The target was a macro domain-containing protein from Bacillales. Its site comprised an exposed β-strand, available for backbone pairing, and the helices and loops around it.

Target sequence: MIKTVDGNILEASEDIICHQVNCKGVMGAGLAKQIKSKYPNVHKEYKQLCTEHGDDLLSSVQLITTNDGKTIANLFAQTGYGRTRKQTDYDALRSCFQHLKDTVTQSPEEKNQTSIAIPYGIGCGLAGGDWTIVEDMIEEVLSDCEVTVYRFR

Starting minibinder, 92 residues: DDANERTTTIINSNSPDFPNQILFASVLLRLGRGDREARRLLRRIRRVVADGRIDERELDRFERGFMRLLGVSRREAQAVVRLIRQEARRNQ

All structures and binding outcomes described here were computed predictions, and none was measured.

Glu5Lys + Thr9Glu + Arg90Ala made predicted binding far weaker than for the starting design, the first incumbent. Binder Glu5 had rested against target Asn41, Thr66 and Asn67, Thr9 had paired with the backbone of target Leu63, and Arg90 had formed a salt bridge with target Glu52. The variant could not be placed reliably, and the effects of the three charge changes could not be separated.

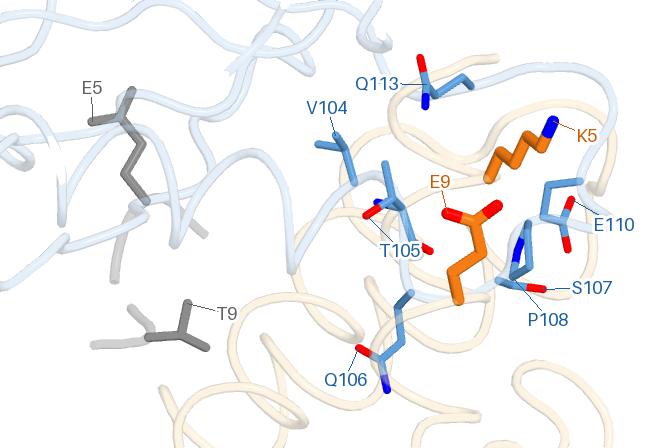
Glu5Lys + Thr9Glu overlaid on the earlier pose near target Gln106, Ser107 and Glu110, with old side chains gray, new ones orange and target residues blue. Here and below, any dashes link polar atoms that lie close in one sampled model; only those that persist from model to model count as bonds in the text.

Asn14Ile was expected to reduce affinity sharply. Binder Asn14 lay in a loop and had no consistent target partner, so lost contacts did not explain why the variant lacked a credible binding mode. The loop may have needed a backbone shape that asparagine adopts more readily.

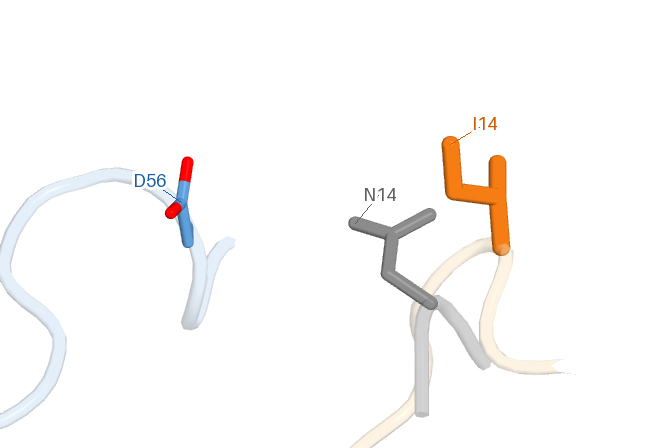
Asn14Ile beside target Asp56.

Arg33Ile was far inferior by the score. From the binder's first helix, Arg33 had formed a salt bridge with target Asp15 and a hydrogen bond to the backbone of target Asn112. An isoleucine side chain can make neither, which probably explained why the variant found no dependable placement.

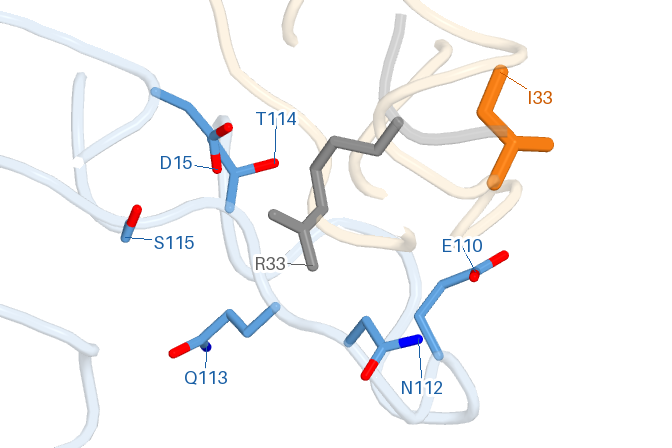
Arg33Ile overlaid on the earlier pose, with target Asp15, Glu110 and Asn112.

Ile22Val + Leu29Ile left predicted binding about the same and was not retained. Both helix positions kept their partners: Val22 met target Asp102, while Ile29 met target Ile16 and Thr71 and also reached target Thr114. This helix face appeared to tolerate modest changes in aliphatic shape.

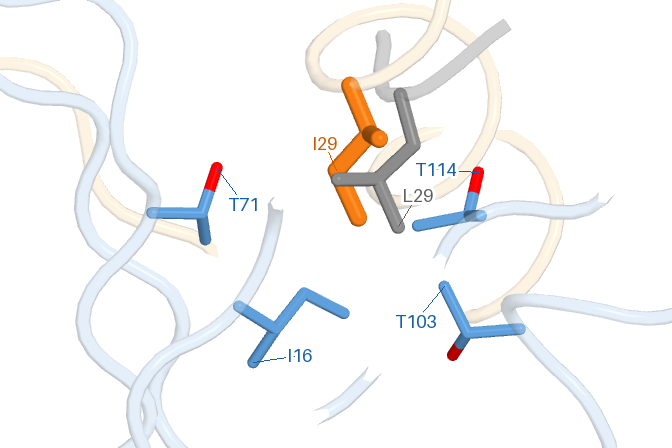
Leu29Ile among target Ile16, Thr71, Thr103 and Thr114.

The Ser26Pro + Arg30Gln variant was predicted to bind much more weakly. Binder Ser26 had lain against target Gln106, and Arg30 had formed a salt bridge with target Glu110; after the swaps, the binder's position was uncertain. Proline can distort a helix and glutamine lacks arginine's charge, so either could have been responsible.

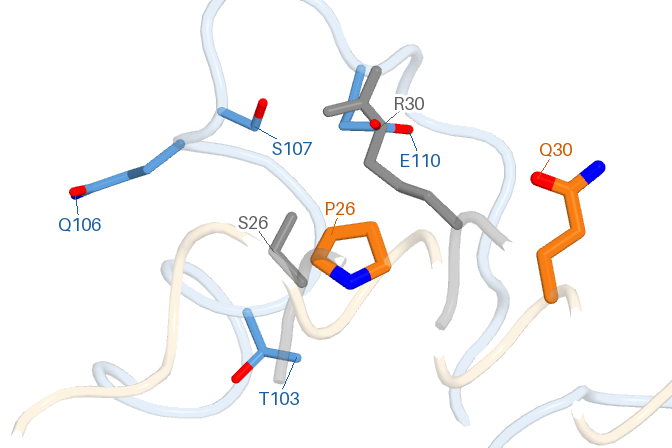
Ser26Pro + Arg30Gln facing target Gln106, Ser107 and Glu110.

Arg46Thr was expected to enhance affinity greatly, and this variant became the incumbent. In the binder's second helix, Arg46 had only grazed target Thr65 and Thr66, whereas the shorter threonine settled against target Asn67. Binder Arg6 also gained a salt bridge, and Thr8 a hydrogen bond, with target Glu45. The benefit may therefore have come partly from the seating of the binder's strand, rather than from threonine itself.

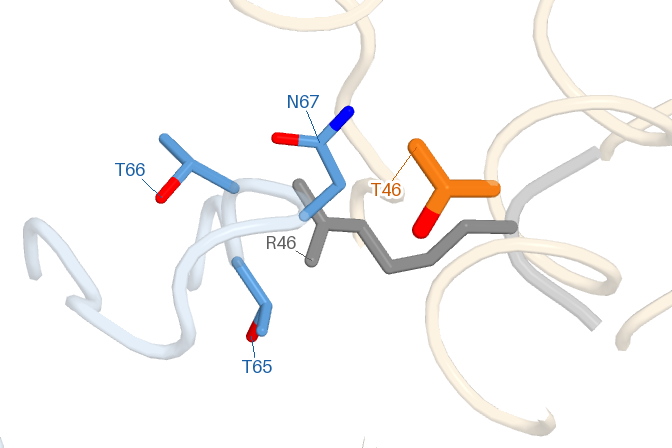
Arg46Thr beside target Thr65, Thr66 and Asn67.

With Asp2Ser + Leu29Ser, predicted binding was far weaker than for the new incumbent. Binder Asp2 had made only marginal contact with target Asn67, but Leu29 had nestled among target Ile16, Thr71 and Thr114. No reliable complex emerged. Replacing that nonpolar packing with a small polar side chain was the likelier cause, although neither swap was tested alone.

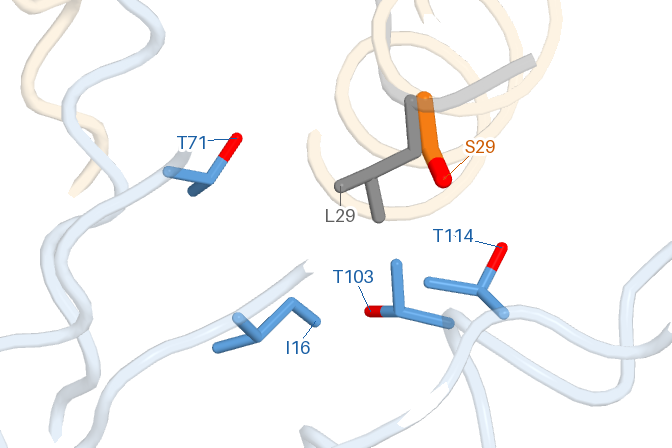
Leu29Ser overlaid on the earlier pose, with target Ile16, Thr71 and Thr114.

The Arg6Val variant was predicted to bind more tightly and was carried forward. In the loop before the binder's strand, Arg6 had formed a salt bridge with target Glu45 but also sat near the like-charged target Lys44. Valine kept the packing against target Asn41, Glu45 and Ile64 and added target Thr66. Compact packing and relief of repulsion plausibly outweighed the lost salt bridge.

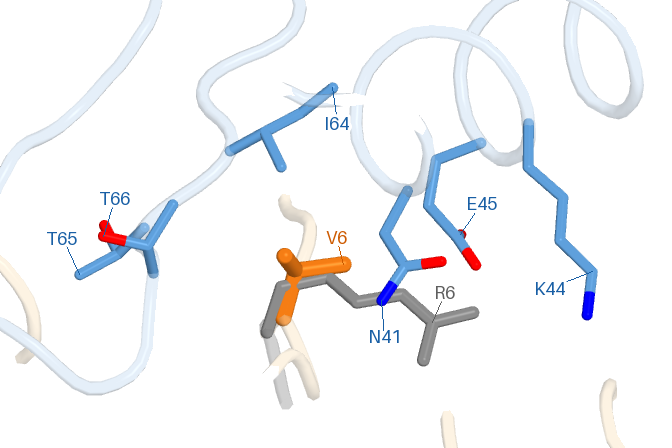
Arg6Val among target Asn41, Lys44, Glu45, Ile64 and Thr66.

Leu28Ala + Arg43Leu proved far inferior by the score. Binder Leu28 had brushed target Thr65 and Arg43 had leaned on target Asn67, but neither replacement held a contact. The binder shifted, losing the salt bridge from Arg30 to target Glu110 and the packing of Arg33 and Leu42 against target Thr114 and Thr65, respectively. One or both of the longer side chains may have helped position the helices.

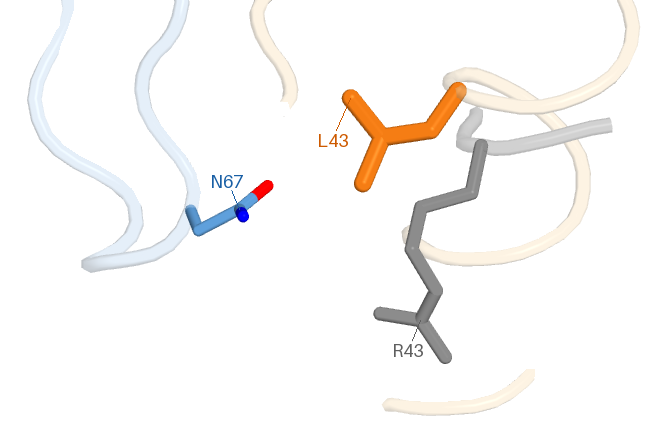
Arg43Leu near target Asn67, with the old binder overlaid on the new pose.

Predicted binding was stronger with Thr9Val + Ser13Pro, and both swaps entered the incumbent. Binder Val9 preserved the backbone hydrogen bond with target Leu63. In the following loop, Ser13 had scarcely reached target His99, whereas Pro13 packed against both it and target Ser59; binder Ile10 also gained contact with target Gln62. Valine suits strands and proline stiffens loops, so either could have helped.

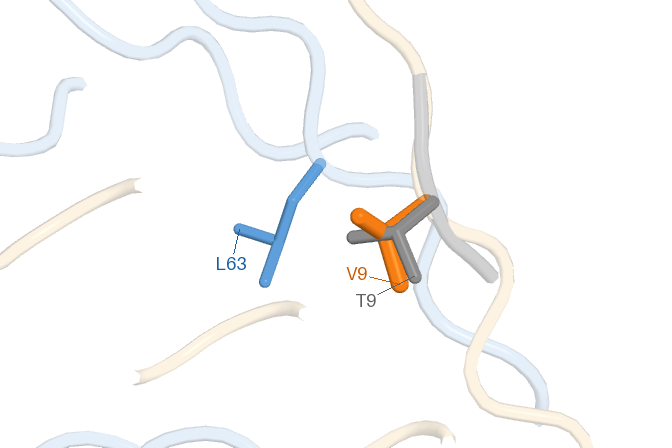
Thr9Val opposite target Leu63.

Thr7Leu + Leu28Val + Thr46Arg was superior by the score and became the incumbent, returning arginine to position 46. Binder Leu7 kept the backbone pairing with target Thr65, and Val28 packed against that same residue, where Leu28 had lacked a stable contact. Arg46 only skimmed the target. Binder Ala25 gained contact with target Thr103, while Arg33 traded its salt bridge with target Asp15 for contacts with target Gln113 and Thr114. No single swap could be credited.

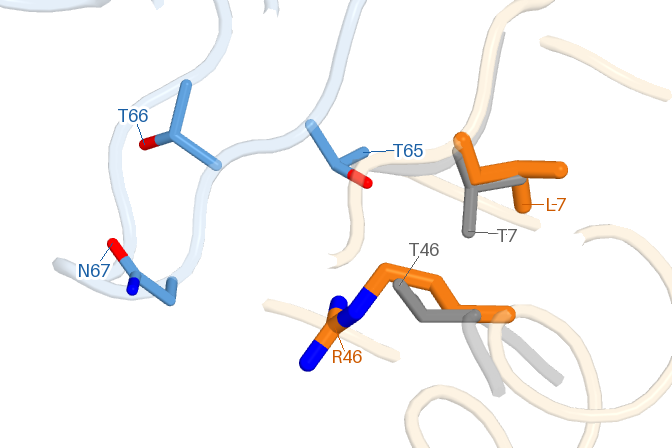
Thr7Leu + Thr46Arg around target Thr65, Thr66 and Asn67.

Ser26Ala + Glu76Gly was expected to reduce affinity substantially. Binder Ala26 still met target Gln106, and position 76 had no lasting target contact before or after, so local contacts offered little explanation. Farther away, binder Ala3 and Asn4 lost backbone hydrogen bonds to target Asn67 and Asn41. Glycine may have loosened the binder's fourth helix, though a role for the serine hydroxyl could not be excluded.

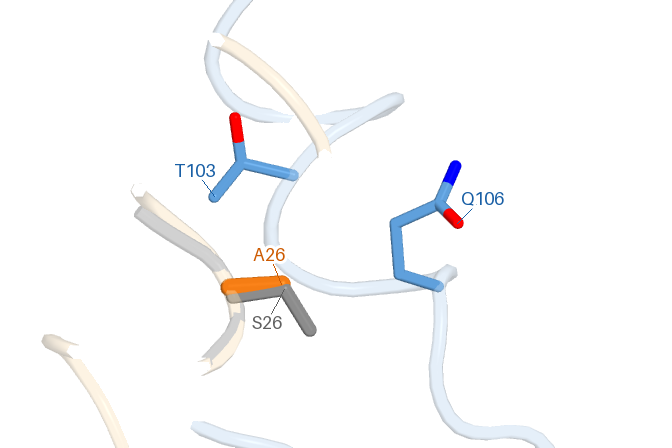
Ser26Ala next to target Thr103 and Gln106.

By the score, Glu5Asp + Val28Leu was comparable to the incumbent, which stayed in place. Binder residue 5 remained peripheral, and Leu28 contacted target Thr65 as valine had. Binder Arg33 regained its salt bridge with target Asp15 while giving up contacts with target Gln113 and Thr114, suggesting that its two arrangements were of similar value.

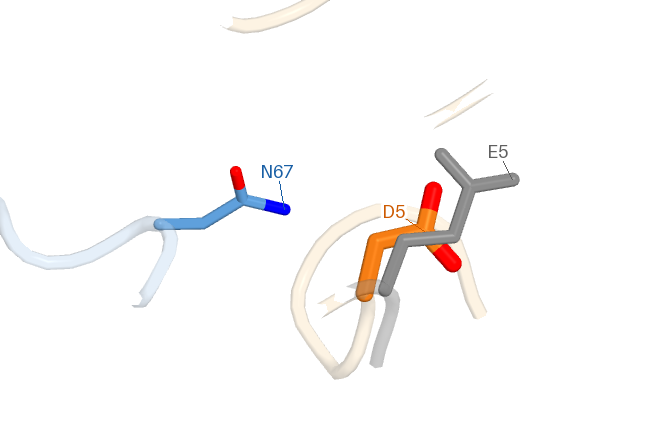
Glu5Asp near target Asn67.

Ile10Val had little effect on expected affinity and was not adopted. The shorter strand residue still packed against target Leu49 but no longer reached target Gln62, and contacts elsewhere were both gained and lost. Either branched nonpolar side chain seemed sufficient here.

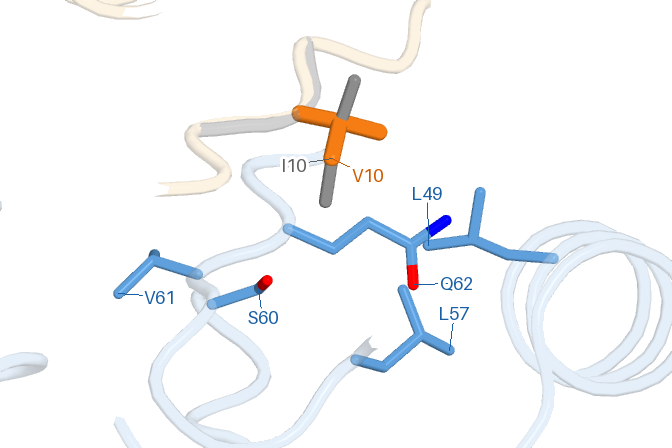
Ile10Val with target Leu49, Leu57 and Gln62.

For Asn14Met, predicted binding was much weaker. Binder Asn14 had lightly touched target Asp56, whereas methionine held no contact, and binder Asn4 and Thr8 lost hydrogen bonds to target Asn41 and Glu45. Together with the isoleucine result, this suggested that asparagine supported the loop's conformation in a way these nonpolar residues could not.

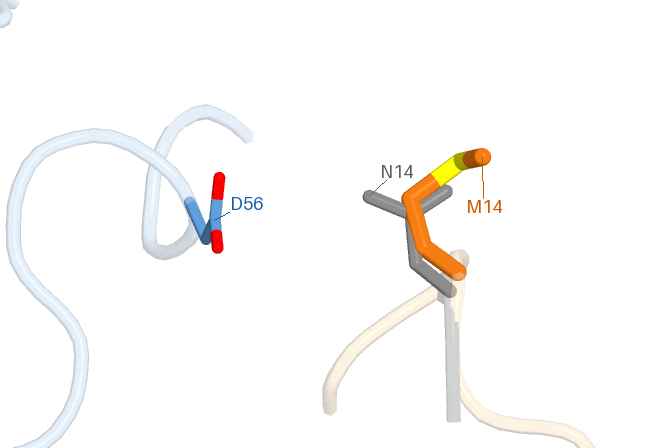
Asn14Met beside target Asp56.

The Pro13Ser variant was predicted to bind far more weakly. Binder Pro13 had fitted against target Ser59, Ser60 and His99, and with serine no trustworthy binding mode remained. This single swap isolated proline's importance in the incumbent, probably through ring packing and loop rigidity, although earlier designs had docked with serine there.

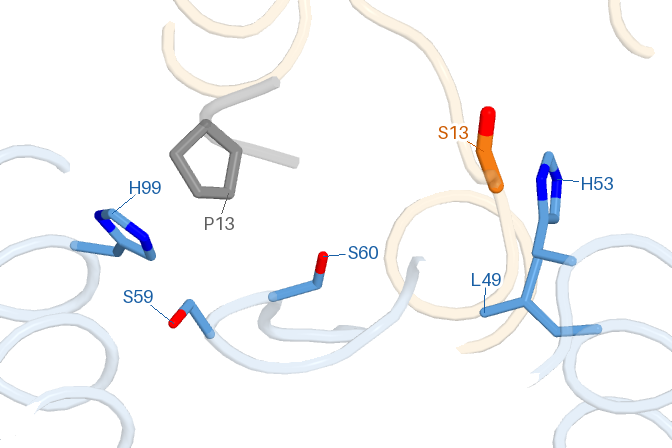
Pro13Ser overlaid on the earlier pose, with target Ser59, Ser60 and His99.

The best design overall carried Arg6Val + Thr7Leu + Thr9Val + Ser13Pro + Leu28Val. It was far superior to the start by the score, and its interface was modelled with confidence.

Final sequence: DDANEVLTVIINPNSPDFPNQILFASVVLRLGRGDREARRLLRRIRRVVADGRIDERELDRFERGFMRLLGVSRREAQAVVRLIRQEARRNQ

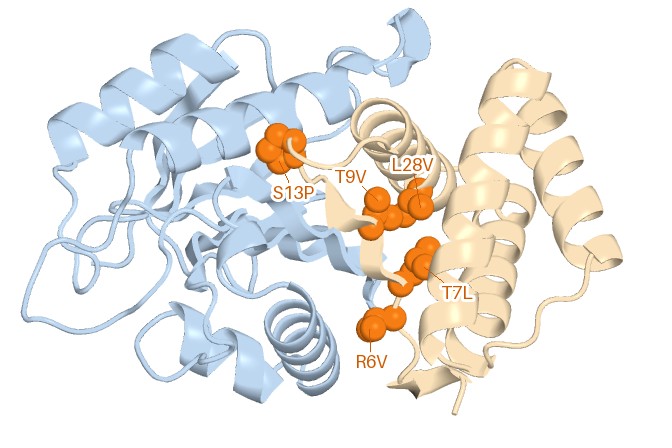
The final complex, with the target pale blue, the binder pale orange and side chains that differ from the start as orange spheres.

The predictions favored a binder strand whose positions 7, 9 and 11 paired with the backbone of target Thr65, Leu63 and Val61, with isoleucine or valine at 10 covering target Leu49. Flanking that strand, they preferred a compact nonpolar residue at 6, proline at 13 against target His99, and asparagine at 14. On the first helix, they favored aliphatic side chains at 22, 28 and 29, the last against target Ile16, and arginines at 30 and 33 near the acidic target residues Glu110 and Asp15. They argued against positive charge beside target Lys44 and nonpolar replacements at binder positions 14 and 33. Less certainly, because these swaps came in pairs, they also disfavored very small side chains at 28 or 29 and the introduction of proline or glycine into the helices.